Designing a minibinder against a beetle MADF domain protein

The target is a MADF domain-containing protein from the leaf beetle family, Chrysomelidae, and the sequence used here may be just one domain of it.

Target sequence: MDIEKLISIVNAKTPLWDMRDKRYQHRDVQRKLWLEVAKEMGIDDVTLIKKKWQGLRDVLRKGFNKISKGRSEDEAPLENTSTWPHFESMLFLKDIIVQRKLQGSF

The starting design, a 94-residue helical minibinder: SVIERTRRAASAFLAELRKIAAGLNPGLSKDAQNLIDGFIKEVDEVLDKMIEDEKNGKLTPARLKKHIDEVKDLLDEALMFVQDLVDLAIKESQ

A model of the two together, with the target as the first chain:
Amino acid sequence: MDIEKLISIVNAKTPLWDMRDKRYQHRDVQRKLWLEVAKEMGIDDVTLIKKKWQGLRDVLRKGFNKISKGRSEDEAPLENTSTWPHFESMLFLKDIIVQRKLQGSF
Amino acid sequence: SVIERTRRAASAFLAELRKIAAGLNPGLSKDAQNLIDGFIKEVDEVLDKMIEDEKNGKLTPARLKKHIDEVKDLLDEALMFVQDLVDLAIKESQ
């Protein structure tokens, strides 16, 4: 599947990724929006799409933890310091993904 | 039966998540419990499909595995949501 397309579509649908959005907690909203993602992707298997998204989130979280140790030595933007090709496209999650060192307080 | 074992295990898991949801900050707790109740309903729907397949003679080992995997995927998703809401509750309490 086209991973960059998936990331772009999910980014546009705030309740799918922002737990600060009250609609994040509504199963009917989640189900409807994932069906819309599948339709826009041209893929019938919603479960495959949802599991792929979970995996992308996991890779991003691990990448933030790894970068927090070495980021200060590399003056290039985050998009240039990552070996993961989707890192830049996933940056809208940076304030959502918990990373104690990078956030400094919470 | 496998259906009864799956129901029991899934129900126990979601009940524990519901207890965690009930312990969240007041602004999150009710909505989080409603979220878990939604997962309970979705798991019950998969179990009902399993029962219907068995009744119709369609519950092959492959279809049984498919239904079990669907339940597992729902439980994994429920855990992910609860973890996210716990993280949010911690941030809001600081």
């Amino acid at each position: 599947m086209d991973i960059e397309k998936l990331i772009s579509i999910v980014n546009a649908k705030t309740p799918l990724w922002d737990m600060r959005d009250k609609r994040y907690q509504h199963r009917d909203v989640q189900r409807k929006l994932w069906l819309e993602v599948a339709k826009e992707m041209g893929i019938d298997d919603v479960t495959l799409i949802k599991k792929k998204w979970q995996g992308l989130r996991d890779v991003l979280r691990k990448g933030f933890n790894k970068i927090s140790k070495g980021r200060s030595e590399d003056e290039a933007p985050l998009e240039n310091t990552s070996t993961w090709p989707h890192f830049e496209s996933m940056l809208f999650l940076k304030d959502i993904i918990v990373q104690r060192k990078l956030q400094g307080s919470f | 039966s496998v259906i009864e074992r799956t129901r029991r295990a899934a129900s126990a898991f979601l009940a524990e998540l519901r207890k965690i949801a009930a312990g969240l900050n007041p602004g999150l707790s009710k909505d989080a419990q409603n979220l878990i109740d939604g997962f309970i309903k979705e798991v019950d729907e998969v179990l009902d499909k399993m029962i219907e397949d068995e009744k119709n003679g369609k519950l092959t080992p492959a279809r049984l595995k498919k239904h079990i995997d669907e339940v597992k995927d729902l439980l994994d998703e429920a855990l992910m949501f609860v973890q996210d809401l716990v993280d949010l509750a911690i941030k809001e309490s600081q």

The site on the target is rich in positive charge, with Arg27, Lys50, Lys51 and Arg57 lying alongside Met19, Tyr24 and Gln25. The starting binder meets it with its second and third helices. All the structures and binding effects described here are computed predictions, not measurements. Each mutant is made from the best design so far, called the baseline, and compared with it.

The first mutant has glutamate in place of Gly27, a residue in the binder's second helix that just grazes target Lys22. Carrying it, the binder is predicted to be about unchanged in binding, so the baseline stays. The glutamate finds no lasting partner, which may be why its charge adds nothing.

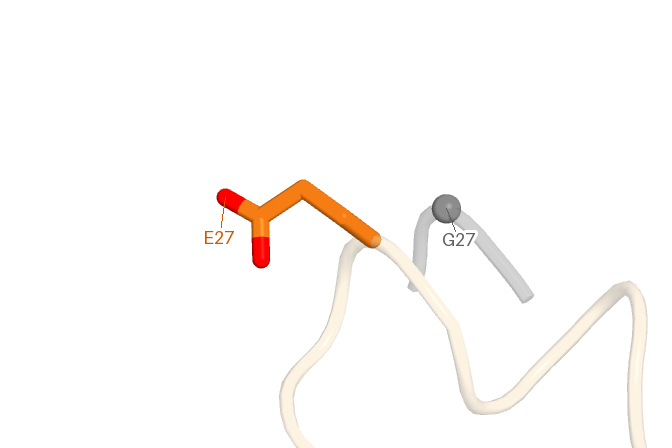
Glutamate in place of binder Gly27, with old in gray and new in orange; target residues, blue in close-ups, are too distant to be drawn here. Only one of the repeated predictions is pictured each time, with dashes for its possible hydrogen bonds; the discussion ignores those that don't recur across predictions.

Next come glutamine in place of Glu42, which forms a salt bridge with target Arg27, and histidine in place of Gln94, which has no stable contact. With both, the binder likely ranks far below the baseline, and the pair is dropped. The mutant cannot be placed on the target with confidence. Losing the salt bridge is the natural suspect, though neither replacement is tested alone.

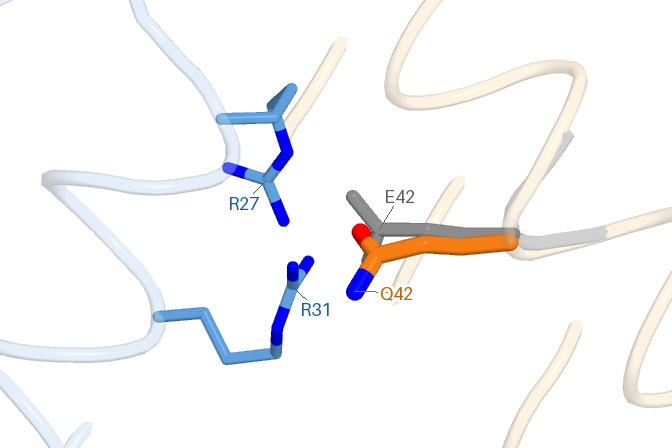
Glutamine in place of binder Glu42, overlaid on the baseline's pose, with target Arg27 and Arg31.

In the third helix, glutamine goes in place of Phe81, whose ring rests against target Tyr24 and Gln30. Predicted binding moves sharply upward, and this becomes the baseline. The glutamine still lies against Tyr24 and forms hydrogen bonds to its backbone and to target Arg27. Elsewhere, binder Asp31, Glu42 and Asp87 gain interactions with target Gln25, Arg31 and Arg100, respectively. This spot seems to prefer a polar side chain, able to partner groups that a phenyl ring can only cover.

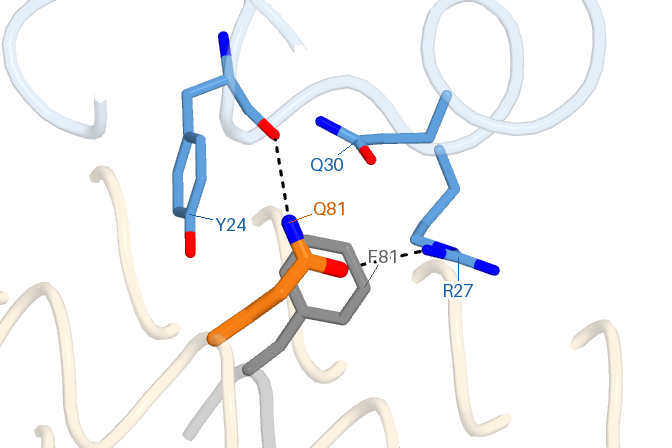
Glutamine in place of binder Phe81, with target Tyr24, Arg27 and Gln30.

Another mutant has methionine in place of Phe13, which has no stable contact, and asparagine in place of Asp84, which touches target Met19, hydrogen bonds to Tyr24 and forms a salt bridge with Arg57. Together they yield a much looser predicted binder and are discarded. The methionine makes no lasting contact. The asparagine keeps the Met19 and Tyr24 interactions but loses the salt bridge, and binder Gln81 loses its hydrogen bonds too. Asparagine is nearly aspartate's shape, so the missing charge is a plausible cause, although the methionine may contribute.

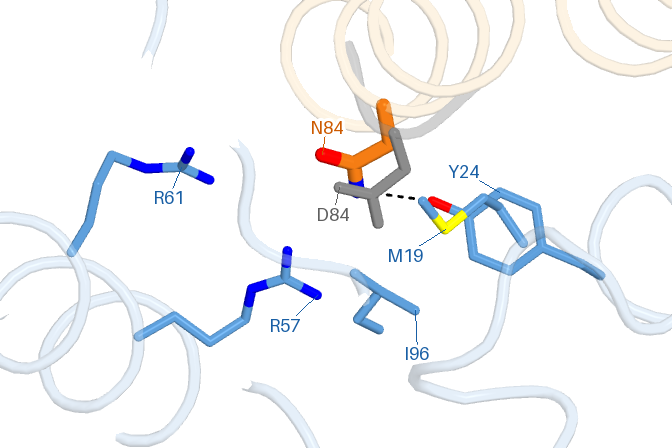
Asparagine in place of binder Asp84, with target residues including Met19, Tyr24 and Arg57.

Now arginine goes in place of Glu16, which has no regular target partner, and valine in place of Phe39, which leans on target Arg27. Carrying these, the binder improves in predicted binding and becomes the baseline. The new arginine finds no partner either, while the valine still meets Arg27. The binder shifts on the target, and its Asp87 loses the salt bridge to target Arg100. A smaller side chain may let it settle better, but the contacts do not clearly explain the gain or assign it to either replacement.

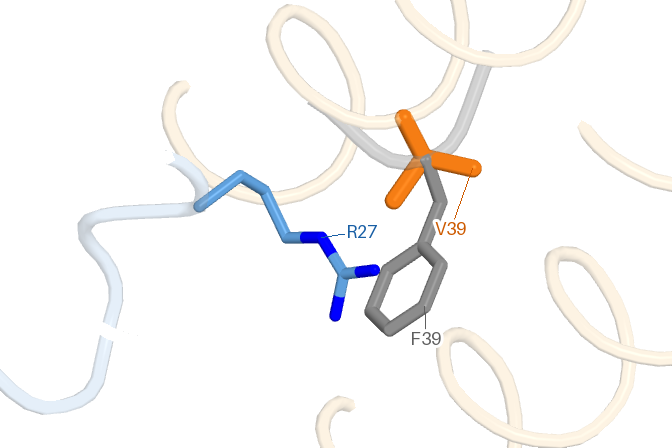
Valine in place of binder Phe39, with target Arg27.

The following mutant puts tyrosine in place of that Val39, beside target Arg27, and lysine in place of Met80, which lies against target Gln54 and Arg57. With these, the binder is expected to rank below the baseline, so neither is kept. The tyrosine adds a hydrogen bond to Arg27, but the lysine loses touch with Arg57, and binder Gln81 lets go of the backbone of target Tyr24. Positive charge near an arginine, renewed bulk at binder position 39, or both could be responsible.

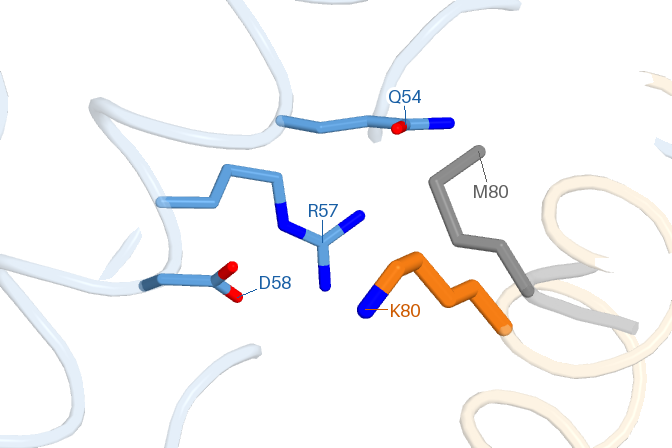
Lysine in place of binder Met80, with target Gln54, Arg57 and Asp58.

Then come glutamine in place of Leu79, which has no stable contact, and tyrosine in place of Leu85, which touches target Met19. The predicted direction for binding is upward, and both join the baseline. The pose shifts again. The glutamine lies against target Leu102 and hydrogen bonds to the loop backbone at Leu102 and Gly104, while the tyrosine covers target Met19 and Tyr24. Either the reach to the loop or the broader aromatic surface could account for the gain.

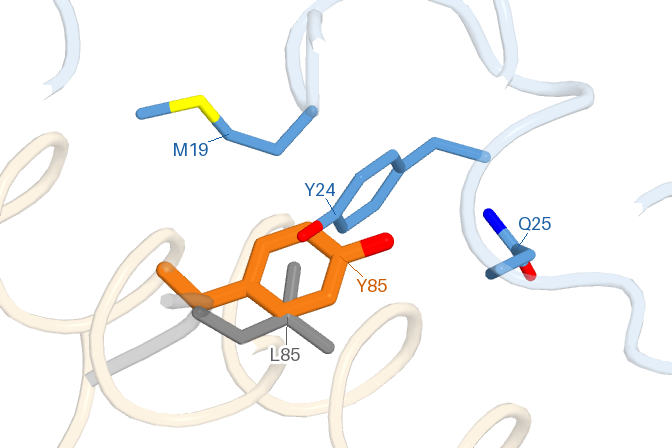
Tyrosine in place of binder Leu85, with target Met19, Tyr24 and Gln25.

Histidine is tried in place of Gln81, the partner of target Tyr24 and Arg27, with alanine in place of Lys91, which hydrogen bonds to the backbone of target Asp95. They yield a binder predicted to be about equivalent, so the baseline stands. The histidine touches and hydrogen bonds to Tyr24 but makes no bond to Arg27, and the alanine loses Asp95. Polarity at binder position 81 may matter more than glutamine's exact bonds.

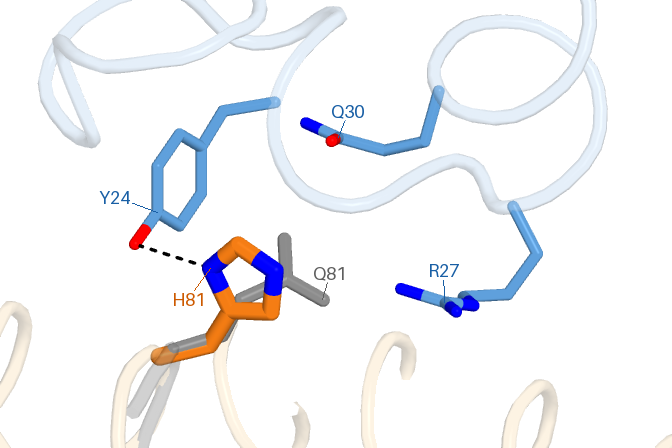
Histidine in place of binder Gln81, with target Tyr24, Arg27 and Gln30.

The next mutant has tyrosine in place of Asp31, which pairs with target Lys22 and hydrogen bonds to Gln25, and phenylalanine in place of Asp73, which pairs with target Lys51. Carrying both rings, the binder is essentially unchanged in modelled binding, and they are not adopted. The tyrosine rests on Lys22 and Gln25, and the phenylalanine spreads over target Thr47, Lys50, Lys51 and Gln54. New packing may offset the lost salt bridges, or those bridges may be worth little.

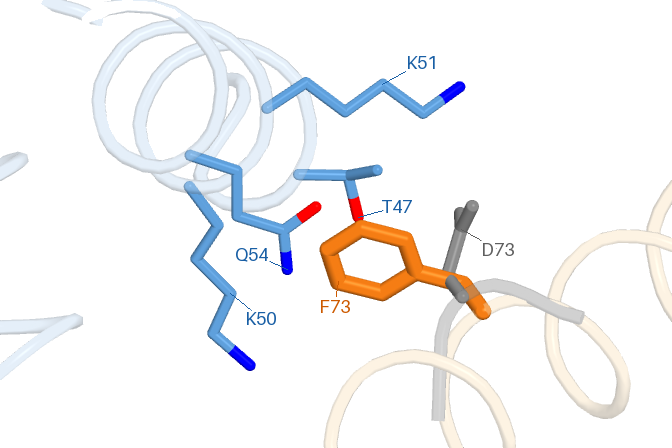
Phenylalanine in place of binder Asp73, with target Thr47, Lys50, Lys51 and Gln54.

Glutamate then goes in place of the same Asp31, with histidine in place of Gln83, which touches target Lys101 and Leu102 and hydrogen bonds to the latter's backbone. With these, the binder likely ranks alongside the baseline, which stays. The glutamate keeps the salt bridge to target Lys22 but not the hydrogen bond to Gln25, and the histidine has no lasting contact. Neither lost hydrogen bond appears essential.

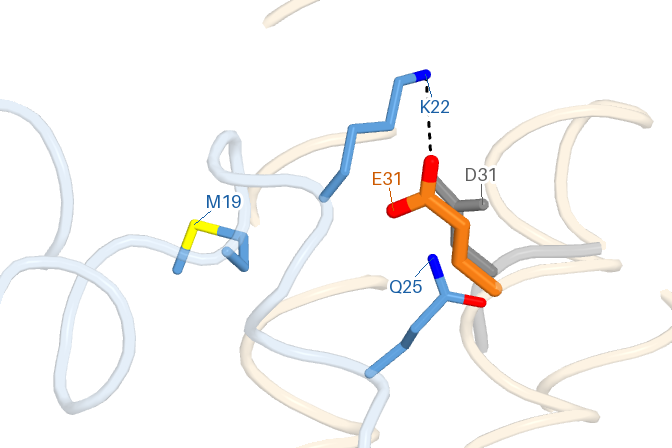
Glutamate in place of binder Asp31, with target Met19, Lys22 and Gln25.

A single replacement puts methionine in place of Gln79, which bonds to the backbone of target Leu102 and Gly104. Predicted binding moves in neither direction, and the glutamine remains. The methionine has no stable hold on the target, so those hydrogen bonds seem to add little. This hints that binder Tyr85 drove the earlier gain, though removing Leu79 could also have helped.

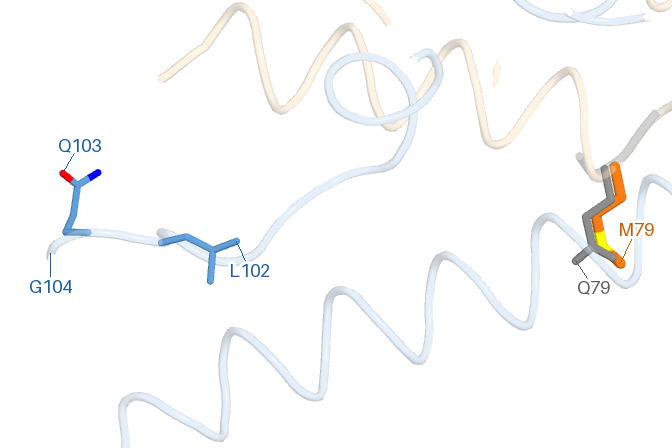
Methionine in place of binder Gln79, with target Leu102, Gln103 and Gly104.

Serine in place of Val71, which touches target Phe106, comes with proline in place of Gln83, the neighbor of target Lys101 and Leu102. The pair yields a computed match for the baseline and is set aside. The serine loses Phe106, but the proline and binder Ile20 pick it up. Proline usually strains a helix, and the rearranged contacts may compensate.

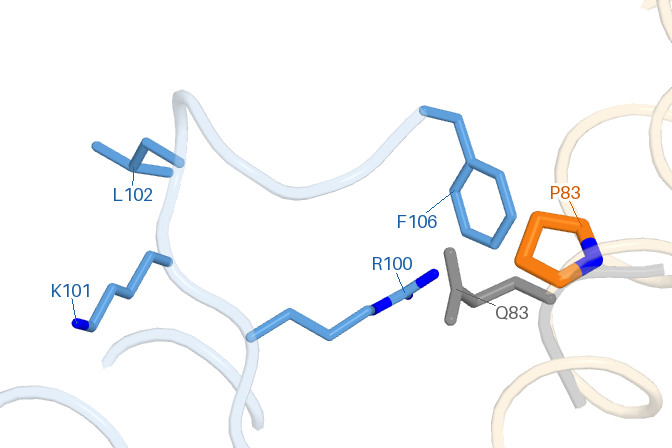
Proline in place of binder Gln83, with target Arg100, Lys101, Leu102 and Phe106.

Next, arginine goes in place of Ala9, also against target Phe106, and asparagine in place of Gln33, which has no regular partner. Carrying them, the binder is predicted to bind much as before, leaving the baseline as it is. Neither new side chain holds on to the target, suggesting that the alanine's contact is dispensable.

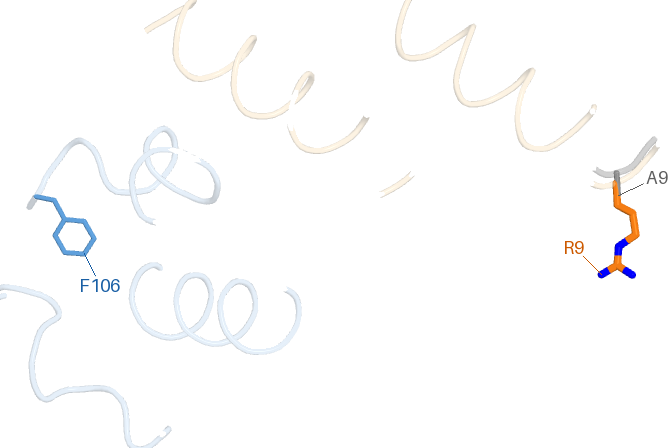
Arginine in place of binder Ala9, with target Phe106.

Histidine in place of Gln81, beside target Tyr24 and Arg27, returns with glutamate in place of Gln83, beside target Lys101 and Leu102. With this pair, the binder is expected to rank level with the baseline, which is retained. The histidine again bonds to Tyr24, and the glutamate makes no lasting contact. Binder position 83 looks broadly tolerant.

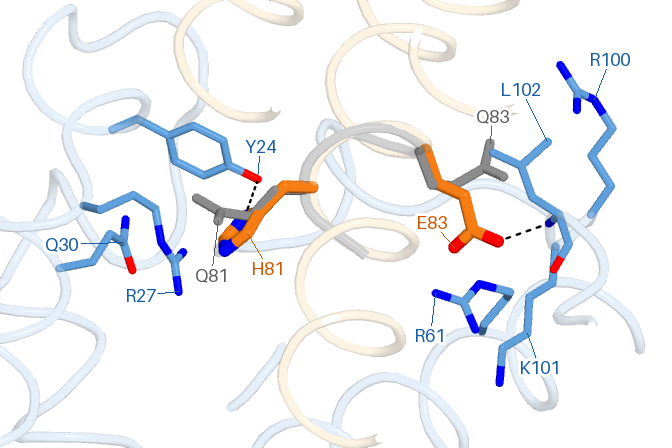
Histidine and glutamate in place of binder Gln81 and Gln83, with target residues including Tyr24, Arg27, Lys101 and Leu102.

Another mutant has phenylalanine in place of Ala9, next to target Phe106, and histidine in place of Asp76, which only brushes target Gln54. Predicted binding stays flat, and neither is carried forward. The phenylalanine has no stable contact, while the histidine hydrogen bonds to Gln54. A surface hydrogen bond may gain little because it displaces one to water.

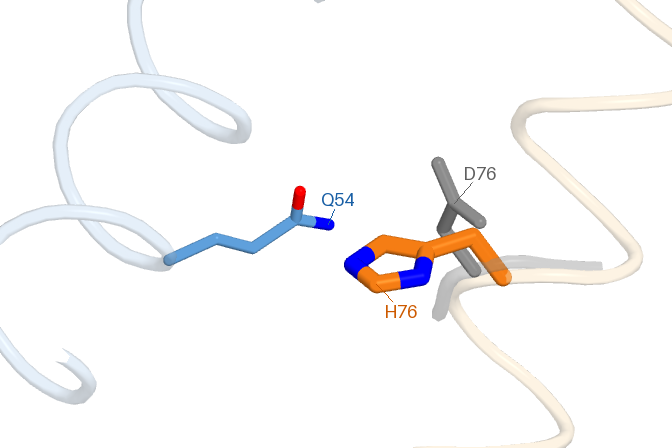
Histidine in place of binder Asp76, with target Gln54.

Alanine goes in place of Asn34, which hydrogen bonds to target Gln25, and serine in place of Asp87, which bonds to the backbone of target Val98. These yield a binder modelled as comparable, so the baseline holds. The alanine scarcely reaches Gln25, and the serine touches Val98 without the bond. Both hydrogen bonds seem optional.

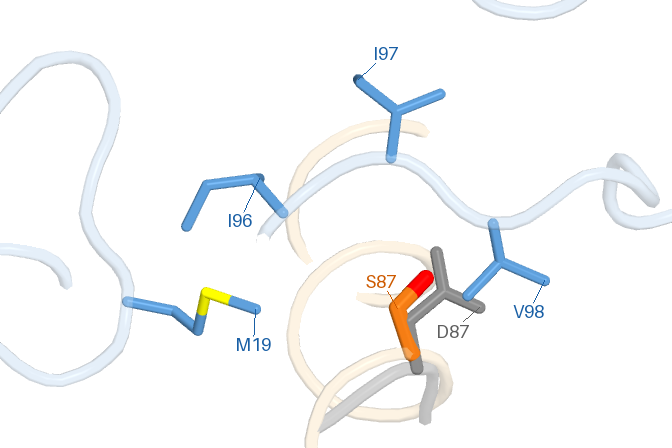
Serine in place of binder Asp87, with target Met19, Ile96, Ile97 and Val98.

Leucine in place of Glu77, which forms salt bridges with target Arg27 and Lys50, is paired with tryptophan in place of Tyr85, which covers target Met19 and Tyr24. Carrying these, the binder is severely impaired in predicted binding, and both are dropped. The leucine only skims the target, whereas the tryptophan keeps the tyrosine's contacts, reaches target Gln25 and bonds to the backbone of Met19. The lost acid is the likelier cause, though the larger ring cannot be cleared.

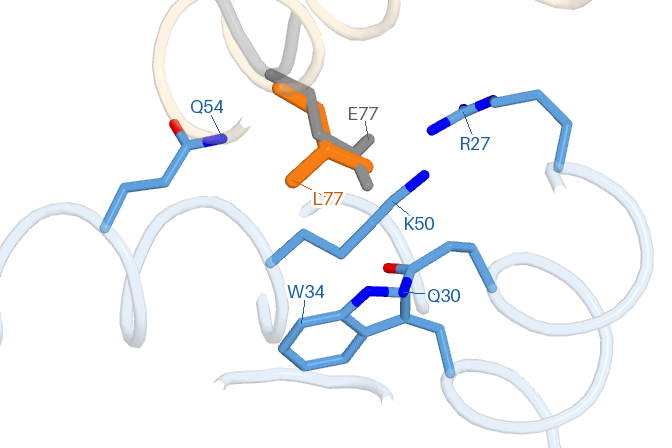
Leucine in place of binder Glu77, with target Arg27, Gln30, Trp34, Lys50 and Gln54.

The best design overall therefore has arginine in place of Glu16, valine in place of Phe39, glutamine in place of both Leu79 and Phe81, and tyrosine in place of Leu85. It is predicted to bind far better than the start, with a confidently modelled interface.

Final sequence: SVIERTRRAASAFLARLRKIAAGLNPGLSKDAQNLIDGVIKEVDEVLDKMIEDEKNGKLTPARLKKHIDEVKDLLDEAQMQVQDYVDLAIKESQ

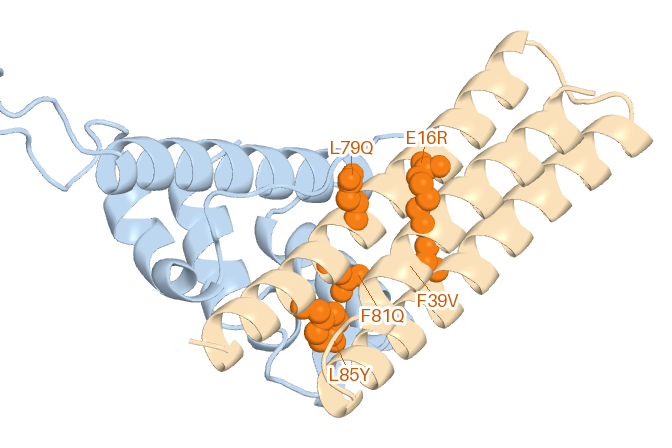
The whole final complex, with the target pale blue, the binder pale orange and side chains that differ from the start as orange spheres.

The predictions favor a binder that answers this target's positive charges with acids: Glu42 facing target Arg27 and Arg31, Glu77 facing Arg27 and Lys50, and Asp84 facing Arg57. Every mutant that neutralizes one of these acids fares far worse, although each also carries a second replacement. The clearest single preference is for a polar side chain at binder position 81, glutamine or histidine, against target Tyr24.

With less certainty, the predictions favor a small hydrophobic residue at binder position 39, methionine over lysine at 80, and tyrosine at 85 against target Met19 and Tyr24. Binder positions 31 and 73, and those tested along the target's C-terminal loop, accept varied side chains. What the predictions discourage is removing the three key acids, restoring phenylalanine at 81 and, possibly, placing positive charge beside target Arg57.